A methionine lying among leucines on a helical surface is the landmark of this site, a greasy patch bordered by arginines and lysines. The target is PCI domain-containing protein 2-like from Plectropomus leopardus, and the binder is a nanobody. The structures are modeled, so read every effect on binding as a prediction rather than a measurement.

Target sequence: MMFLSNQLFKIYFKINKLHLCKPLIRAIDSSNLKNDYSPAQKVTYKYYVGRKAMFDSDFKPAEEFLSFAFHHCHRSSQKNKRMILIYLLPVKMLLVRSPL

Starting nanobody: QVQLVESGGGLVQPGGSLRLSCAASGFTISDHMMSWVRQAPGEGFEWVSSIFEDGEILDGDSAKGRFTTSRDDAKNTLYLQMSNLQPEDTGVYYCATMEPRPGGRLDLSWGQGTQVTVSS

Numbering is sequential along each chain. The methionine is target M93, which meets binder V37, F45, Y94, L108 and W110. The binder's CDR3 lies against target F70, L88, L89 and K92, while CDR2 faces target R75, K81 and R82. Each trial mutates the template, meaning the best nanobody so far.

Trial 1 pairs S35I in CDR1 with F52Y in CDR2. S35 grazes target L89, and F52 rests against target F70 and K81. This binder should bind far less avidly than the template. It has no reliable pose; isoleucine may crowd the interface, but the two effects can't be separated here.

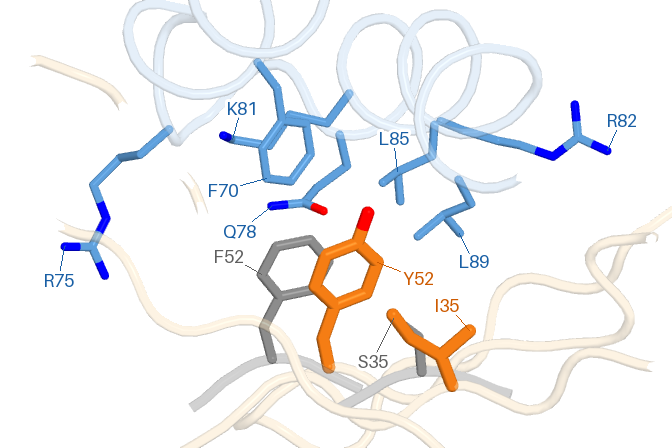
S35I and F52Y near target F70, K81 and L89, with old side chains gray, new ones orange and target residues blue. Only one of the repeated predictions is pictured each time, with dashes for its possible hydrogen bonds; some don't hold up in repeat predictions, and the text doesn't count them.

Trial 2 makes L58H in CDR2 and M98D in CDR3. L58 lies along target Q78, K81 and R82, and M98 sits among target F70, L88, L89 and K92. The computed result is weaker binding. No dependable pose emerges, though burying a carboxylate among leucines is a plausible cost.

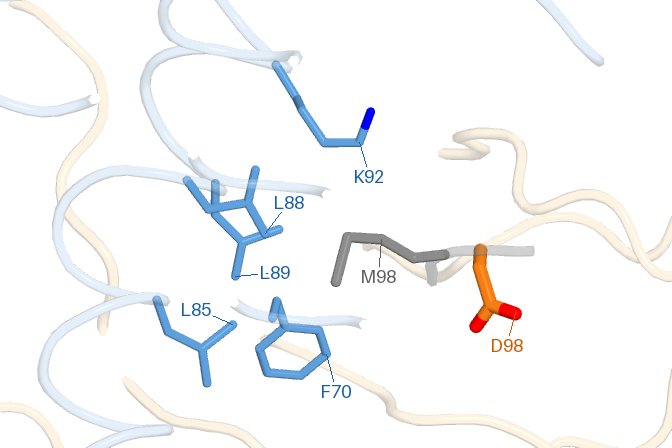
M98D beside target F70, L88, L89 and K92.

Trial 3 combines F52Y, at the ring touching target F70 and K81, with S109Y, at a CDR3 position without a lasting contact. Compared with the template, the pair produces equivalent predicted binding and isn't kept. Y52 retains target K81, and Y109 finds no partner. Tyrosine thus seems tolerable at 52, casting suspicion on S35I in trial 1.

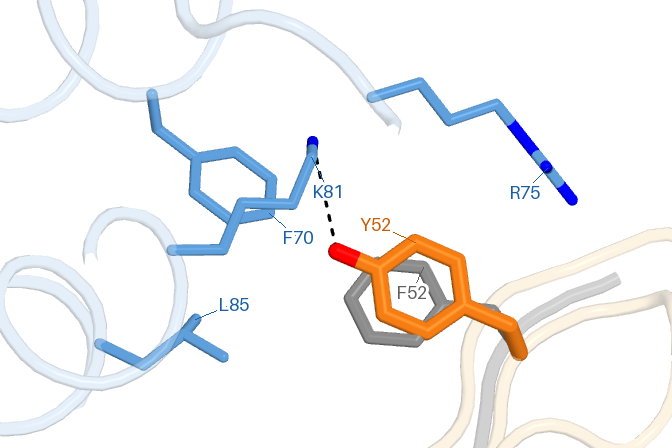
F52Y with target F70, R75, K81 and L85.

Trial 4 tries M98A and L108K in CDR3. M98 occupies the patch around target L88 and L89, and L108 leans on target K92 and M93. The variant should bind much less avidly than the template. It can't be placed with confidence. Alanine probably leaves a gap, and lysine may repel target K92.

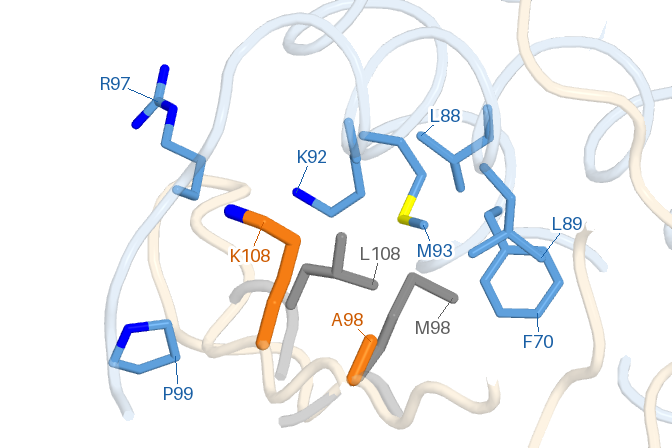
M98A and L108K near target L88, L89, K92 and M93.

Trial 5 puts S50R and F52L into CDR2. S50 just brushes target L85 and L89, while F52 contacts target F70 and K81. Binding is computed to be far weaker. Without a trustworthy pose, the likely explanations are a bulky charge beside leucines, the loss of an aromatic ring, or both.

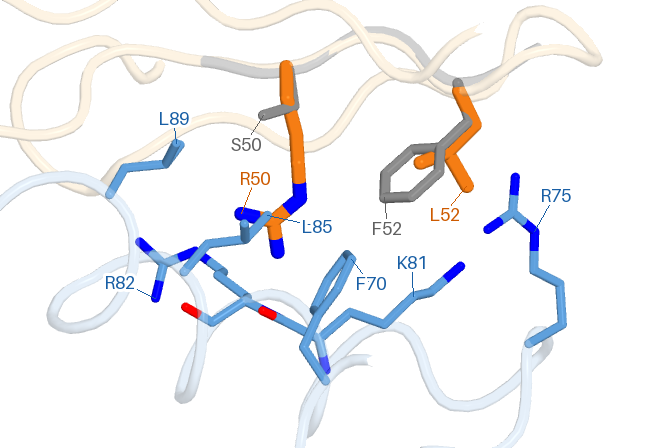
S50R and F52L near target F70, K81, L85 and L89.

Trial 6 joins F52Y with M98L. Both old residues touch target F70, with F52 also reaching target K81 and M98 the leucine patch. The pair produces tighter predicted binding and becomes the template. L98 contacts target L88, L89 and K92, and the pose shifts. Target R82 leaves binder W47, L58 and D59 for salt bridges with binder D54 and E56, while Y52 lies against it and hydrogen bonds to its backbone. Binder Y94 gains a hydrogen bond to target R97. Branched leucine may favor this seating, though neither mutation is tested alone.

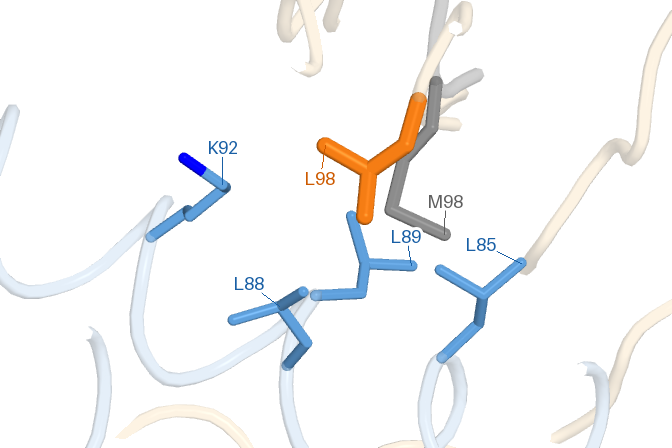
M98L among target L85, L88, L89 and K92.

Trial 7 makes L98Y and L108Y, replacing leucines that together cover target L88, L89, K92 and M93. This binder should bind far less avidly than the new template. No convincing pose is found; perhaps the rings are too bulky for this snug region.

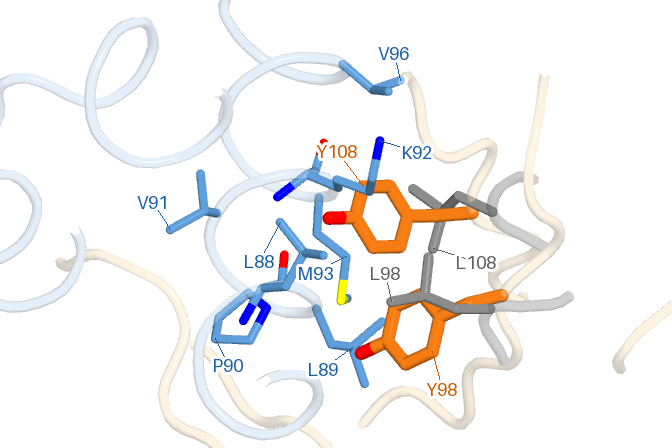
L98Y and L108Y facing target L88, L89, K92 and M93.

Trial 8 tests Y52W and L98K. Y52 holds target R82, and L98 nestles against target L88, L89 and K92. The calculation gives much weaker binding. The pose is uncertain, but a lysine amid leucines and beside another positive charge looks costly, and tryptophan may contribute.

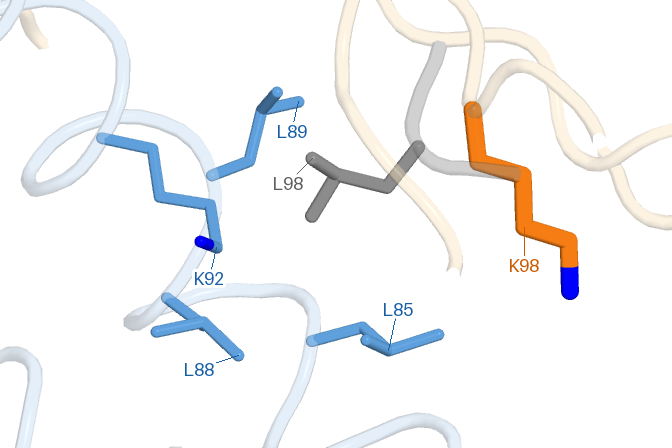
L98K beside target L85, L88, L89 and K92.

Trial 9 couples Y52W with L106R in CDR3. Y52 hydrogen bonds to the backbone of target R82, and L106 touches target F70. Against the template, this produces looser predicted binding. W52 meets target R82, L85 and I86 without that bond, and R106 lies on target F70 and L85. Binder G104 also loses its backbone hydrogen bond to target H71, so the extra bulk may not repay the lost polar contacts.

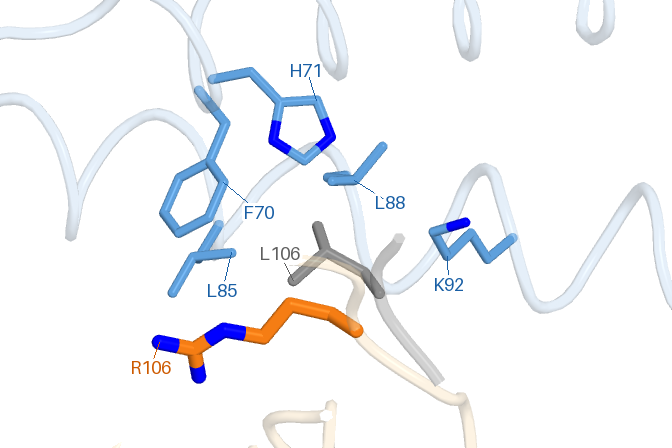
L106R with target F70, H71 and L85.

Trial 10 makes E56W in CDR2 and G104Q in CDR3. E56 forms a salt bridge with target R82, and G104's backbone bonds to target H71. The variant should bind less avidly than the template. Q104 keeps that bond and adds packing, but W56 hardly reaches the arginine, making the missing salt bridge the likelier cause.

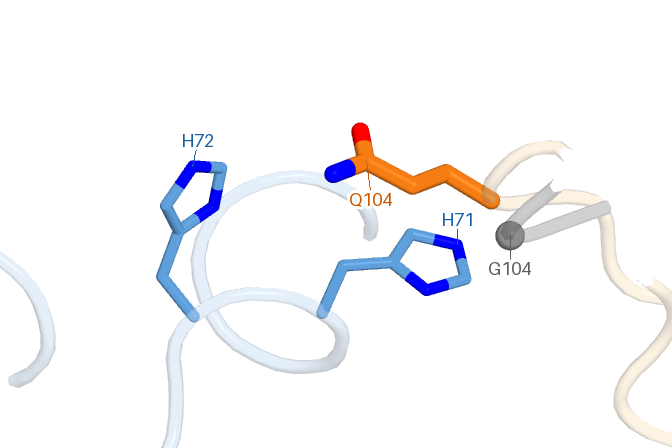
G104Q next to target H71 and H72.

Trial 11 introduces E53D and L58D in CDR2, where the old residues only skim target R82 and I86, respectively. Computed binding is tighter, and both mutations enter the template. D53 forms a salt bridge with target R82 and D58 stays marginal, while binder Y52 loses its hydrogen bond. The shorter acid at 53 probably positions its charge better, although D58 may also suit this basic surface.

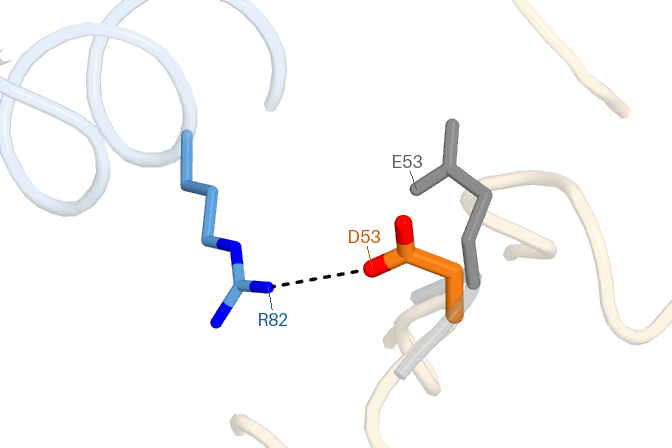
E53D beside target R82.

Trial 12 tries G103D and L108P in CDR3. G103 has no regular partner, and L108 touches target K92 and M93. The pair produces equivalent predicted binding, so the template stays. D103 remains free, while P108 keeps the leucine's partners and adds target V96. Binder L98 loses target L88 and K92, however, so gains and losses may cancel.

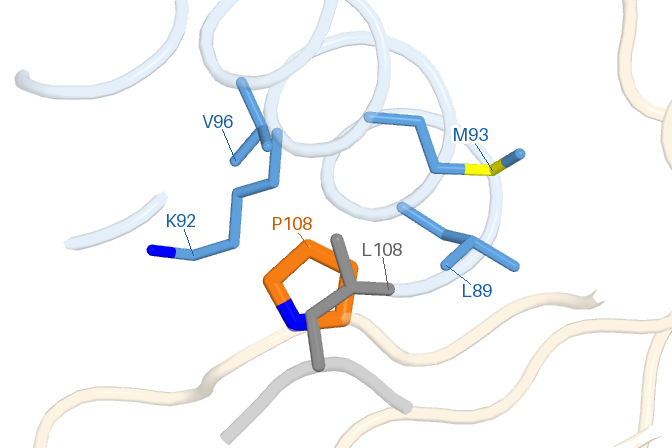
L108P with target K92, M93 and V96.

Trial 13 makes A96I and G104H in CDR3. A96 sits against target L89, and G104 now only grazes target H71. This binder should bind much less avidly than the template. There is no reliable pose to explain why, though isoleucine might not fit where alanine already touches the target.

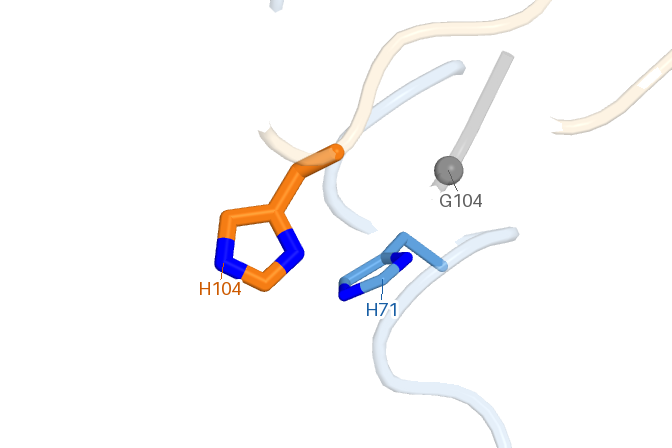
G104H near target H71.

Trial 14 combines H32N in CDR1 with E99I in CDR3, where neither old residue consistently touches the target. Binding is computed to be essentially unaltered, and neither is kept. The new residues make no lasting contact either, which probably explains the indifference.

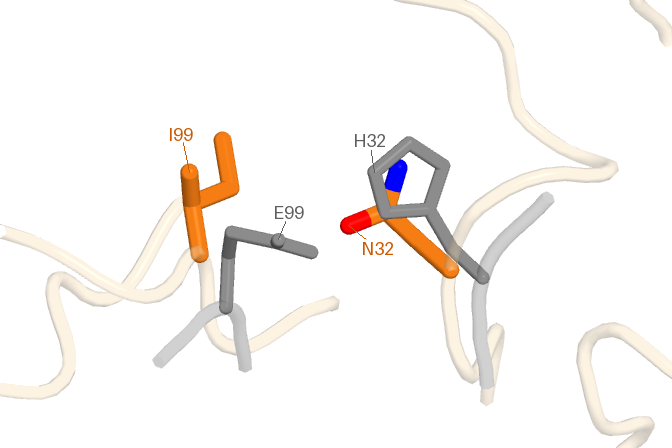
H32N and E99I, with no target residue near enough to draw.

Trial 15 restores the starting residues with Y52F and L98M. Y52 rests on target R82, and L98 on target L88, L89 and K92. Compared with the template, this produces looser predicted binding. Both replacements keep those partners, with F52 adding target I86 and M98 target L85. Binder V37 loses target L89, but the contacts don't clearly explain the decline.

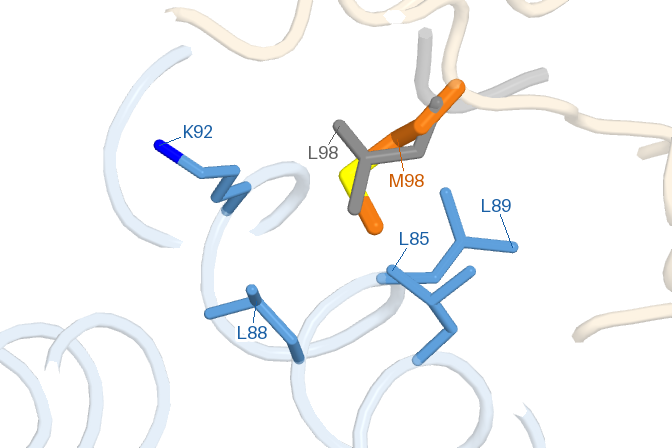
L98M among target L85, L88, L89 and K92.

Trial 16 uses Y52L and L98M, again changing the residues on target R82 and the leucine patch. The variant should bind far less avidly than the template. It has no dependable pose. Only position 52 differs from trial 15, suggesting that a flat ring supports the arginine better than leucine does.

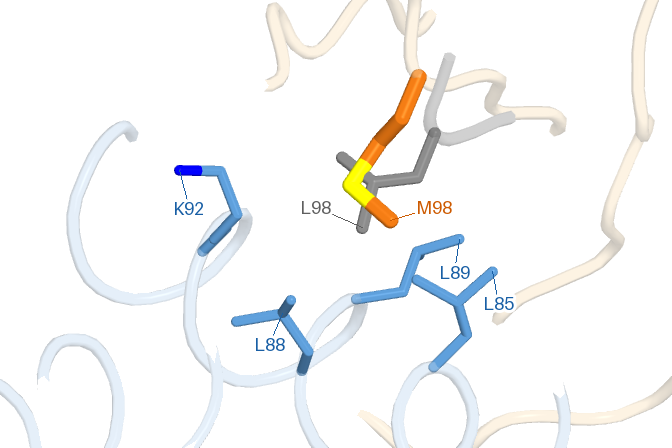
L98M facing target L85, L88, L89 and K92.

Trial 17 pairs D54T in CDR2 with L106F. D54 forms a salt bridge with target R82, and L106 contacts target F70, L88 and K92. The computed outcome is weaker binding. The pose shifts, placing F106 against target S67, F70 and H71. T54 has no steady partner, and binder Y52, D53 and E56 also lose target R82. Breaking up that cluster is the probable cost, whichever mutation triggers it.

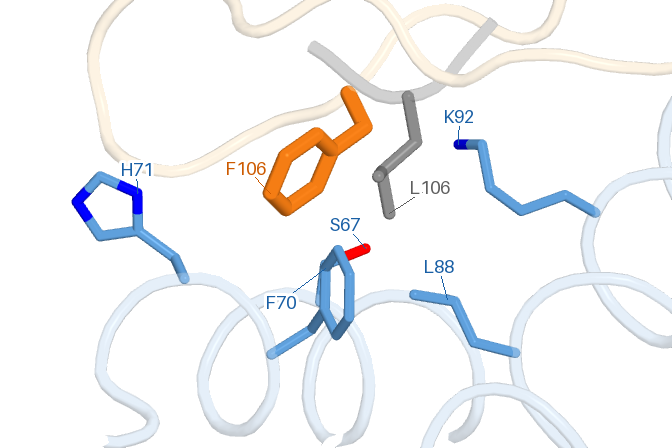
L106F with target S67, F70, H71 and K92.

Trial 18 makes L98M and L108E. L98 sits on the leucine patch, and L108 spans target K92 and M93. The pair produces looser predicted binding than the template. M98 adds target L85, while E108 gains a salt bridge to target K92 but gives up M93. The ion pair may not repay the lost packing, though L98M could also be responsible.

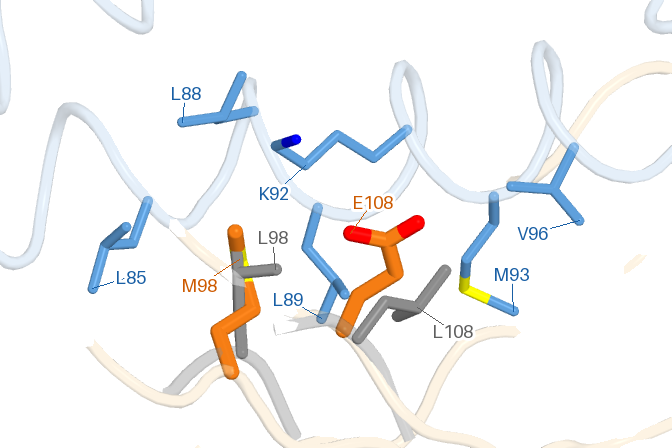
L98M and L108E near target L85, L89, K92 and M93.

The overall best is the design from trial 11, carrying F52Y, E53D, L58D and M98L. It is predicted to bind far better than the starting nanobody, with moderate confidence in the modeled interface.

Final nanobody: QVQLVESGGGLVQPGGSLRLSCAASGFTISDHMMSWVRQAPGEGFEWVSSIYDDGEIDDGDSAKGRFTTSRDDAKNTLYLQMSNLQPEDTGVYYCATLEPRPGGRLDLSWGQGTQVTVSS

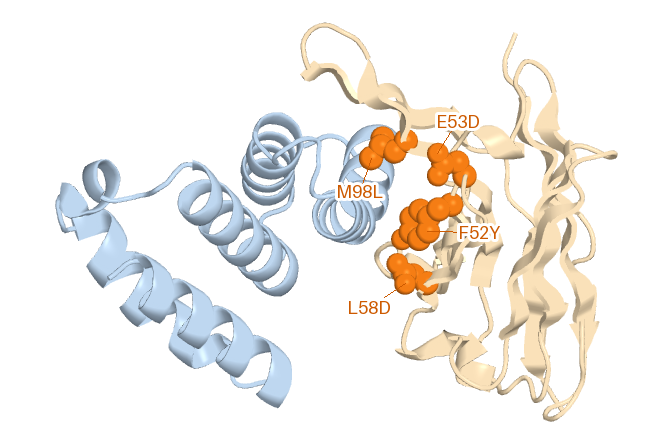
The final complex, with the target pale blue, the binder pale orange and side chains that differ from the start as orange spheres.

For this target, the predictions favor a close hydrophobic fit with an acidic rim. Binder V37, F45, Y94 and W110 cover target M93, though none is varied here. Leucine is the favored residue at binder 98, against target L88, L89 and K92, supported by a small A96 and nonpolar residues at 106 and 108. Around target R82, the models prefer an aromatic ring at binder 52, tyrosine in the best design, together with the acids D53, D54 and E56.

Because the mutations come in pairs, individual blame is tentative. Still, the predictions argue against charge or a large size change at binder 98, charge at 108, bulkier residues at 35, 50, 96 and 106, leucine at 52, and removing the acids that hold target R82.